Reshaping a nanobody against ribosomal protein bS20

The target is the bacterial small ribosomal subunit protein bS20: MDRHAQQFKRERQDKKRRERNIAAMSKLRSAVKNVLASSKQDEAEKLYKDAVSIIDKAAGKGLIKKNTAARRKSRITRHLNSLA

The starting binder is a nanobody of 125 residues: QVQLVESGGGSVQAGGSLRLSCAASGNTSSLRVMGWFRQGPGKEREGVASIFTSSGITYYTDSVKGRFTISQDNAKNTIYLQMNSLKPEDTAMYFCAGISRYVTSGLNPGDYDYWGRGTQVTVSS

Structure prediction before any mutation:
């Protein structure tokens, strides 16, 4: 029985999955941060669309819960309303 | 106070096209998001498309992506819905709506304050 090879393959796959999830979360955090740092309405609206798309994709893949996605979207929406 | 008036509805065969217009009047500079909604027989009102009036950024429900285009003419305070490749399931009363604050996608009818009376679109097979 080749238990060492199977364990090694699983550990490599687990590491790759963790790395993808970390990168996806970093992208999500950056998208939110970019909206919150924006001060011009036209720029903010474009960054907002990108951020909403990233948040929704993450929720659809189960990387974040729907509740978390709603809270993140609410925060950036409040930012846009503050610029007006 | 904002008033919204839709036009351009009618009957068309499947595969055809229609262009809806929605003219806004009153305090239109306060509008941040406008959208198109539809309600079919026995169904709840659903979002079709929305537009952020400052940047022109748009959102669409999945069933109309690639077939419908929302656009605006700010000089005329008017938004449009170009509907191509129409299907019988697109048959509905179409409503224009507006709101003076940002919301996420603008596809939730519960977020909107101003509504038009609607224009009927009928697509026959």
């Amino acid at each position: 029985m080749d238990r060492h090879a199977q364990q090694f393959k699983r550990e490599r796959q687990d590491k790759k999955r963790r790395e993808r999830n970390i990168a996806a979360m970093s992208k999500l955090r950056s998208a939110v941060k970019n909206v919150l740092a924006s001060s011009k309405q036209d720029e903010a609206e474009k960054l907002y669309k990108d951020a909403v798309s990233i948040i929704d994709k993450a929720a659809g893949k189960g990387l974040i819960k729907k509740n978390t996605a709603a809270r993140r979207k609410s925060r950036i929406t409040r930012h846009l309303n503050s610029l007006a | 106070q904002v008033q919204l008036v839709e036009s351009g509805g009618g009957s068309v065969q499947a595969g055809g096209s229609l262009r809806l217009s929605c003219a806004a009047s009153g305090n239109t500079s306060s509008l941040r998001v406008m959208g198109w909604f539809r309600q079919g027989p026995g169904k709840e009102r659903e979002g079709v498309a929305s537009i952020f009036t400052s940047s022109g950024i748009t959102y669409y429900t999945d069933s109309v992506k690639g077939r419908f285009t929302i656009s605006q003419d700010n000089a005329k305070n008017t938004i449009y819905l170009q509907m191509n490749s129409l299907k019988p399931e697109d048959t509905a009363m179409y409503f224009c709506a507006g709101i003076s604050r940002y919301v996420t996608s603008g596809l939730n009818p519960g977020d909107y304050d101003y509504w038009g009376r609607g224009t009927q679109v009928t697509v026959s097979s």

The site is largely helical. Target D42 and E45 form an acidic patch beside Q41, followed by K46, Y48 and K49, while a later stretch supplies K73, L80 and N81. The binder meets this surface mainly through its CDR2 and CDR3 loops.

All structures and binding outcomes here are computed, not measured. Numbering is sequential along each chain and follows no antibody scheme. Each mutant is built on and compared with the reference, the best design so far, which is initially the starting binder.

Binder R32 in CDR1 grazes target Q41 and A84, while binder S55 in CDR2 hydrogen-bonds to target E45 through both backbone and side chain. Is the R32S, S55K mutant predicted to bind more strongly than the reference, or more weakly?

Result: Far more weakly, with no reliable pose. Lysine might seem suited to an acidic patch, but it may fit less well than the small serine hydroxyl. R32S could also contribute.

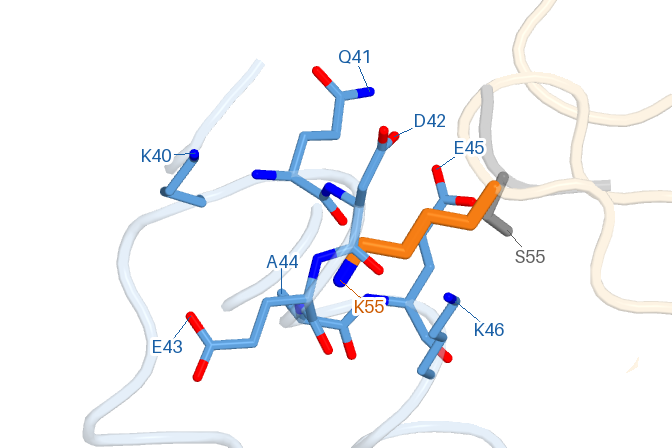
S55K near target D42 and E45, overlaid on the reference pose, with the old side chain gray, the new one orange and target residues blue. Each close-up shows one of several predicted models, with close polar atoms joined by dashes; some don't hold up in repeat predictions, and the text doesn't count them.

S55Y replaces the same serine bonded to target E45, and R101P replaces a CDR3 arginine that brushes target N81. What does the pair do to predicted binding?

Result: It impairs binding severely, leaving the pose uncertain. Tyrosine may crowd the serine's space, and proline may distort CDR3.

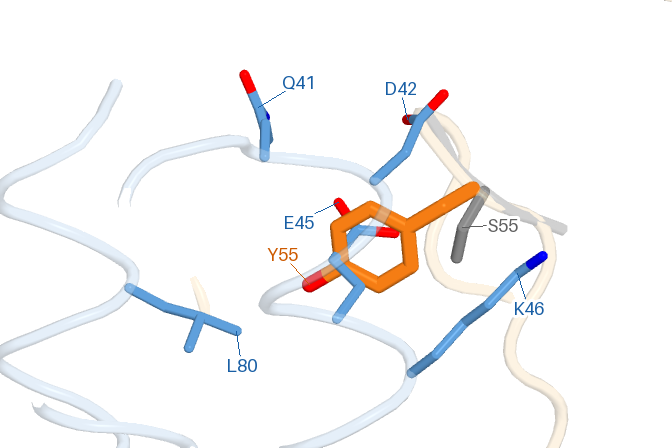
S55Y overlaid on the reference pose near target D42, E45 and K46.

Binder T58 makes a backbone hydrogen bond to target K49. In CDR3, binder Y102 rests against target Q41, E45, L80 and N81, hydrogen-bonding to all but the leucine. Where does the T58I, Y102T mutant land in the predictions?

Result: Far below the reference, without a dependable pose. Threonine is probably too short to bridge the helices as tyrosine does, although T58I is not tested separately.

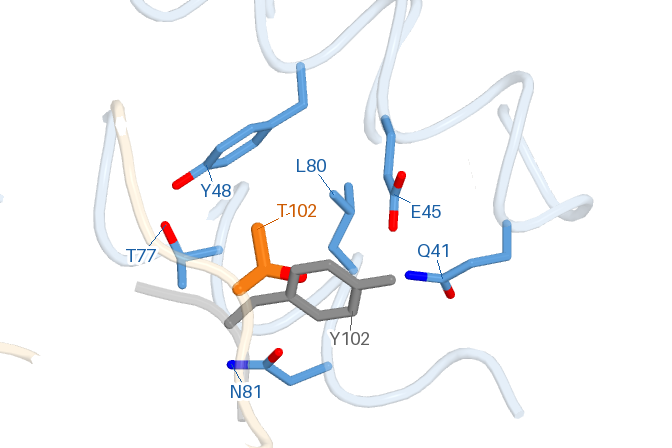
Y102T with target Q41, E45, L80 and N81.

Binder I57 in CDR2 lies against target K46 and K49. Binder T104 in CDR3 touches target K73 and bonds through its backbone to target Y48. I57F with T104H: keep or toss?

Result: Toss; predicted binding worsens and no clear pose emerges. Both replacements introduce larger rings, and either could be hard to accommodate.

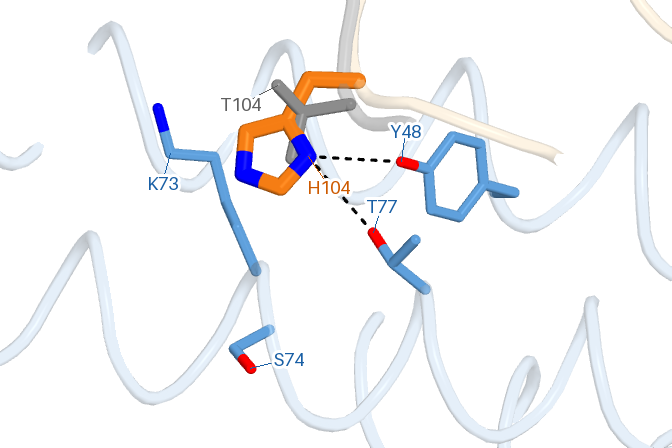
T104H with target Y48, K73, S74 and T77.

Binder F52 in CDR2 sits against target E45 and Y48. Is the F52K mutant expected to be a stronger binder than the reference, or a weaker one?

Result: A much weaker one, with no settled placement. This single replacement suggests that aromatic packing is worth more here than a positive charge near target E45.

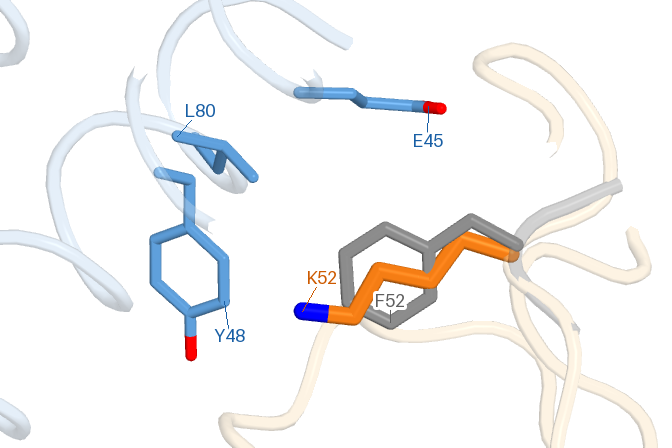
F52K overlaid on the reference pose near target E45, Y48 and L80.

R32F changes the arginine skimming target Q41 and A84, and F52R changes the ring against target E45 and Y48. What happens to modelled binding?

Result: It is greatly impaired, and the pose is unresolved. As with lysine, losing the ring at binder position 52 is a plausible cause, and a ring at 32 brings no rescue.

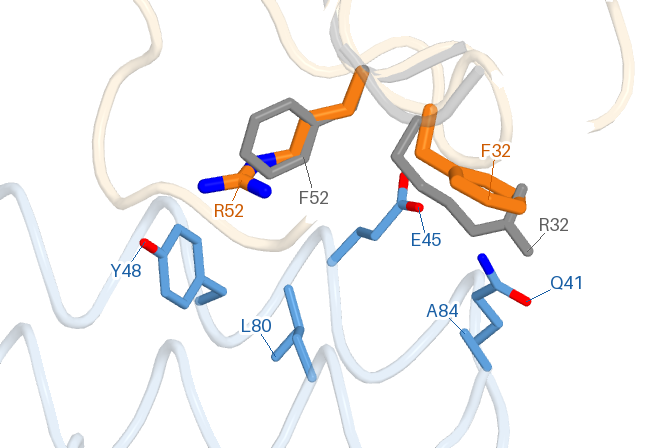
F52R and R32F overlaid on the reference pose near target Q41, E45, Y48 and A84.

I57F alone alters the side chain lying against target K46 and K49. Where is this mutant predicted to land relative to the reference?

Result: Below it, with no trustworthy pose. Phenylalanine seems too bulky beside these lysines, which could also account for the earlier decline when it accompanies T104H.

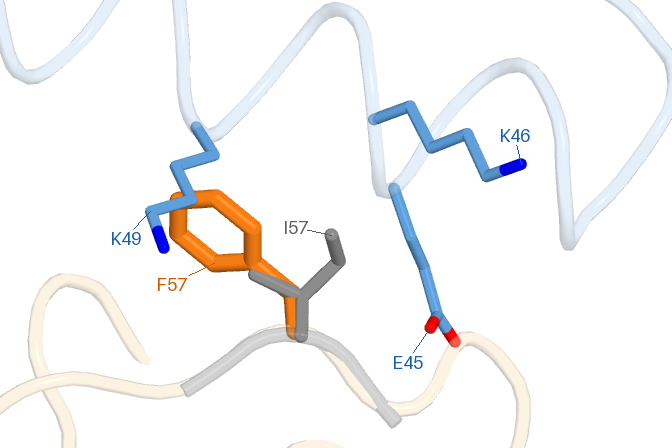
I57F overlaid on the reference pose near target E45, K46 and K49.

I57V trims the side chain against target K46 and K49, while Y102N replaces the tyrosine reaching from target E45 to N81. Keep or toss?

Result: Toss; computed binding falls steeply and the binder cannot be placed reliably. Asparagine can hydrogen-bond but lacks the ring's reach and surface, a likely cost that this pair does not isolate.

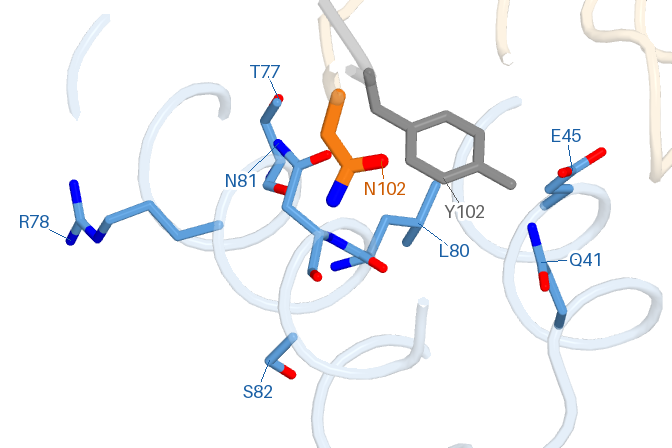
Y102N overlaid on the reference pose near target Q41, E45, L80 and N81.

S55N changes the serine bonded to target E45, and I57T changes the isoleucine against target K46 and K49. Is the predicted binding stronger or weaker?

Result: Far weaker, with the pose in doubt. Asparagine may not reproduce serine's bonding geometry, and threonine offers less nonpolar surface to the lysines' hydrocarbon stems.

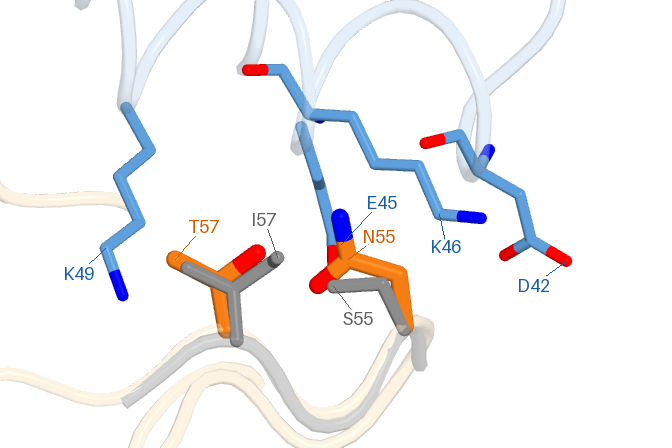
S55N and I57T overlaid on the reference pose near target D42, E45, K46 and K49.

I57V and T104H now come together, one beside target K46 and K49, the other beside target Y48 and K73. What do they do to predicted binding?

Result: They enhance it, and this mutant becomes the reference. Binder V57 still touches both lysines, and binder H104 reaches target V52 as well as K73, though the backbone bond to target Y48 is absent. Binder S55 gains packing against target D42 and K46, while binder S54 loses its bond to the D42 side chain. A smaller valine may let CDR2 settle while histidine covers more surface, but neither can take sole credit.

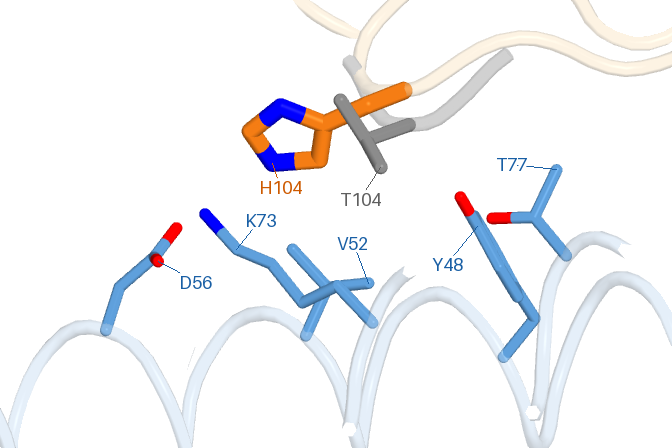
T104H with target Y48, V52 and K73.

Binder S54 in CDR2 touches target Q41 and hydrogen-bonds to the backbone of target D42. Where does S54Q land in the predictions?

Result: Above the reference, so it is carried forward. Binder Q54 lies along target Q41, D42 and E45, and its backbone bonds to E45. Binder V57 shifts from target K49 to E45, and binder Y102 loses its bond to target Q41. The longer, neutral amide probably covers this polar patch well enough to outweigh those losses.

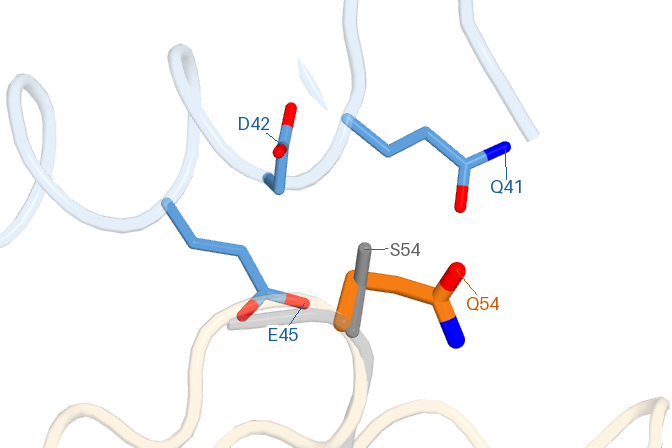
S54Q with target Q41, D42 and E45.

Binder Q54 and S55 together cover target Q41, D42, E45 and K46, and both bond to E45. Q54Y with S55R: keep or toss?

Result: Toss; predicted binding is far worse. Binder Y54 retains the packing but loses its backbone bond to target E45. Binder R55 gains a salt bridge to target D42, yet gives up the side-chain bond to E45 and approaches the positive target K46. Elsewhere, binder V57 regains target K49 and binder H104 leaves target V52. Lost bonds and repulsion plausibly outweigh the new bridge.

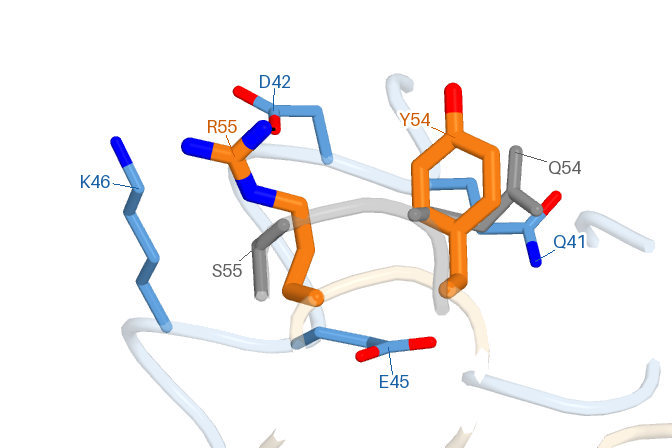
S55R and Q54Y with target Q41, D42, E45 and K46.

F52S removes the ring against target E45 and Y48, and T53G changes a neighbor in only faint contact with E45. Should a stronger or a weaker binder be expected?

Result: A far weaker one is predicted, lacking a credible pose. Serine probably leaves the ring's space unfilled, and glycine may loosen CDR2.

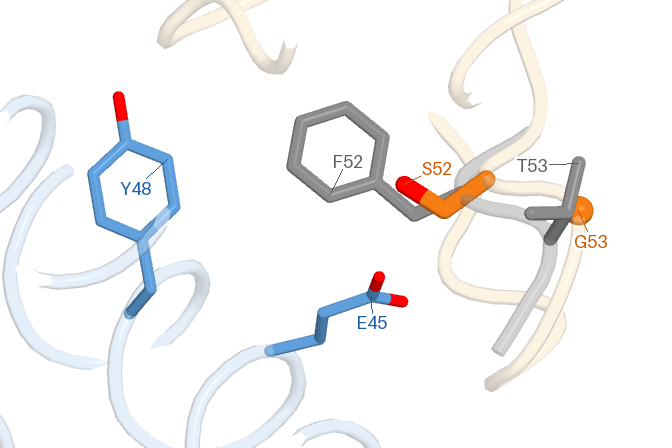
F52S and T53G with target E45 and Y48.

Binder Y102 contacts target E45, L80 and N81, bonding to E45 through its hydroxyl and to N81 through its backbone. What does Y102W do to computed binding?

Result: It impairs binding heavily, and no firm pose is found. An aromatic side chain alone is apparently not enough, since tryptophan is bulkier and lacks the hydroxyl.

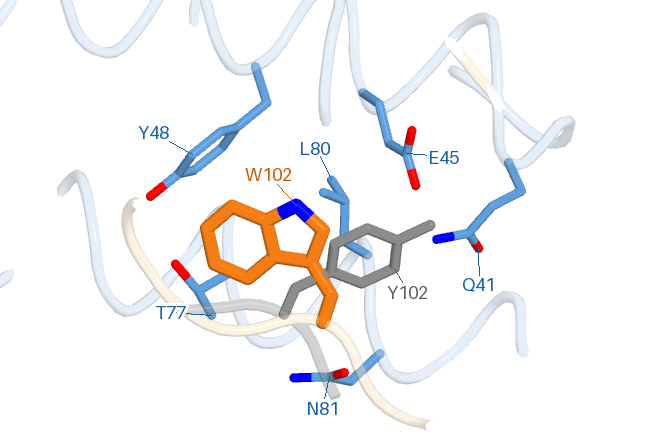
Y102W with target E45, Y48, L80 and N81.

Binder I99 and S105, both in CDR3, have no consistent contact with the target. Where is the I99S, S105K mutant predicted to land?

Result: Above the reference, and both replacements are carried forward. Binder K105 lies against target V52 and forms a salt bridge with target D56, while binder S99 still has no steady partner. Binder H104 gives up target V52, and binder V57 regains target K49. The new charge pair is the likeliest explanation, although I99S could act indirectly on the loop.

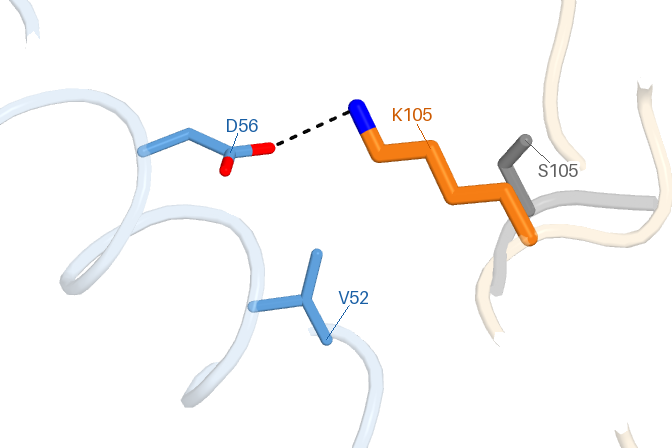
S105K with target V52 and D56.

F52R replaces the ring against target E45 and Y48, and V103T changes a CDR3 valine that just brushes target T77. Keep or toss?

Result: Toss; predicted binding drops sharply, with no convincing pose. This fits the other losses of binder F52, though V103T may share responsibility.

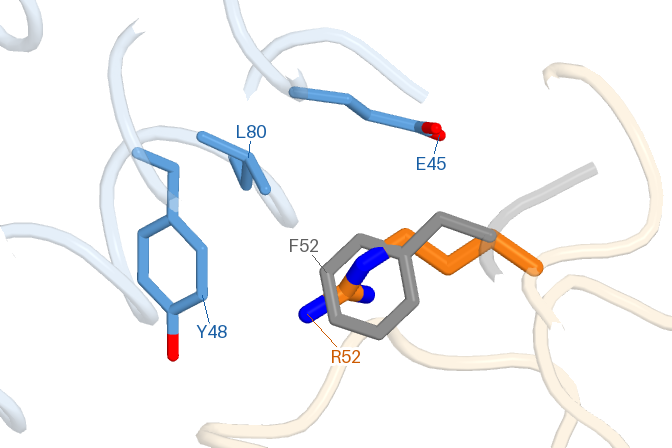
F52R with target E45, Y48 and L80.

Y102F removes the hydroxyl bonded to target E45, and K105E reverses the charge paired with target D56. Is this mutant modelled as a stronger binder or a weaker one?

Result: A much weaker one. Binder F102 keeps its packing and adds target Y48 and T77, but loses the bonds to target E45 and N81. Binder E105 leaves target V52 and puts a negative charge near target D56. Binder F52 also loses target Y48, and hydrogen bonds rearrange elsewhere. Repulsion and the missing tyrosine bonds probably both matter, but their effects cannot be separated.

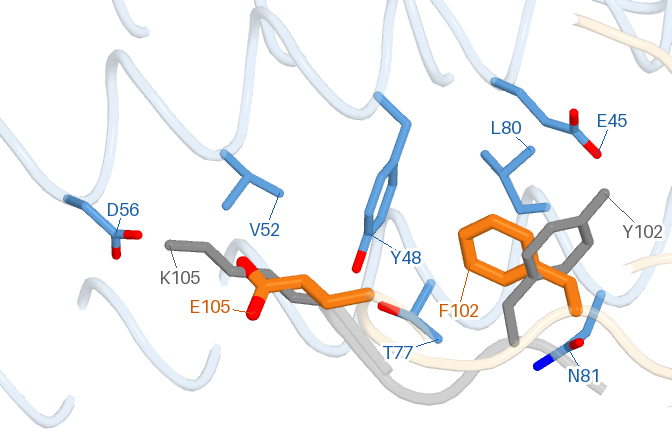
Y102F and K105E with target E45, Y48, D56 and N81.

Binder R32 now rests against target Q41 and hydrogen-bonds to it, while binder V103 grazes target T77. What do R32Y and V103N do to predicted binding?

Result: They impair it greatly, leaving the placement uncertain. Losing the arginine's bond may matter, but these modest contacts do not explain so large a drop.

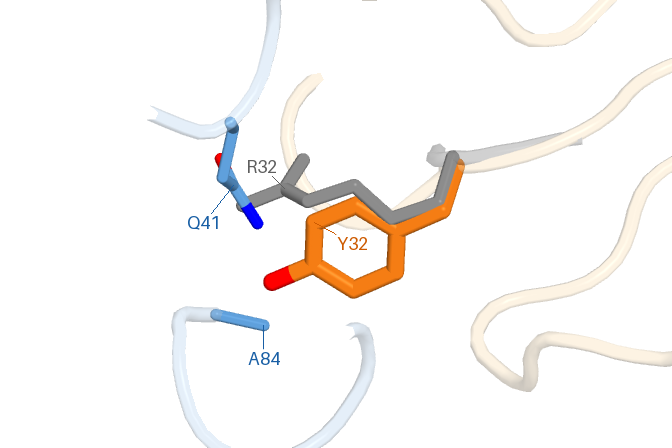
R32Y overlaid on the reference pose near target Q41 and A84.

F52N puts an amide where the ring meets target E45 and Y48, and T53K lengthens a residue that scarcely reaches E45. Where does this mutant land in the predictions?

Result: Far below the reference, without a reliable pose. Lost aromatic packing is again a likely cause, and the neighboring lysine does not make up for it.

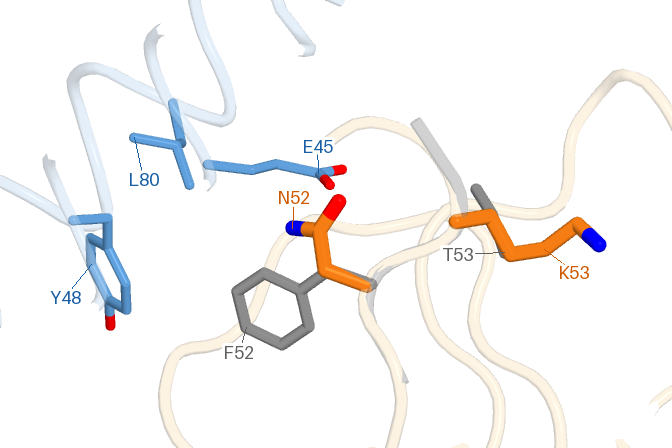
F52N and T53K with target E45, Y48 and L80.

The best design carries S54Q, I57V, I99S, T104H and S105K. It is predicted to bind far better than the starting nanobody, and its interface is modelled with confidence.

Its sequence is: QVQLVESGGGSVQAGGSLRLSCAASGNTSSLRVMGWFRQGPGKEREGVASIFTQSGVTYYTDSVKGRFTISQDNAKNTIYLQMNSLKPEDTAMYFCAGSSRYVHKGLNPGDYDYWGRGTQVTVSS

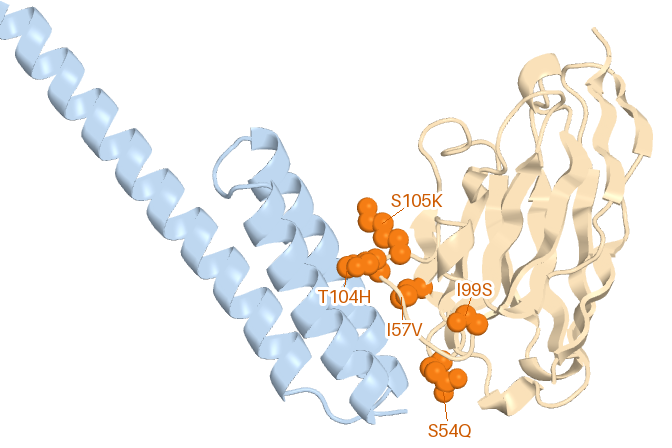
The final complex, with the target pale blue, the binder pale orange and side chains that differ from the start shown as orange spheres.

The predictions favor a binder built around target E45. They call for phenylalanine at binder position 52, against target E45 and Y48, and tyrosine at 102, linking target E45 to L80 and N81. In CDR2 they favor a long, neutral glutamine at 54, a small hydrogen-bonding serine at 55 and a compact aliphatic residue at 57. Binder T58 and Y59 hold target K49, while binder R32 bonds to target Q41.

In CDR3 the favored design has histidine at 104, touching target K73 and bonding through its backbone to target Y48, and lysine at 105, facing target D56. Each enters alongside another replacement, so its individual value is less certain.

The clearest things to avoid, by these predictions, are lysine in place of the ring at binder position 52, phenylalanine at 57 and tryptophan at 102. Paired replacements also argue against other polar residues at 52, larger side chains at 55, giving up tyrosine at 102 and a negative charge at 105. Added positive charge appears useful opposite target D56, but not where it displaces the close packing and hydrogen bonds around target E45.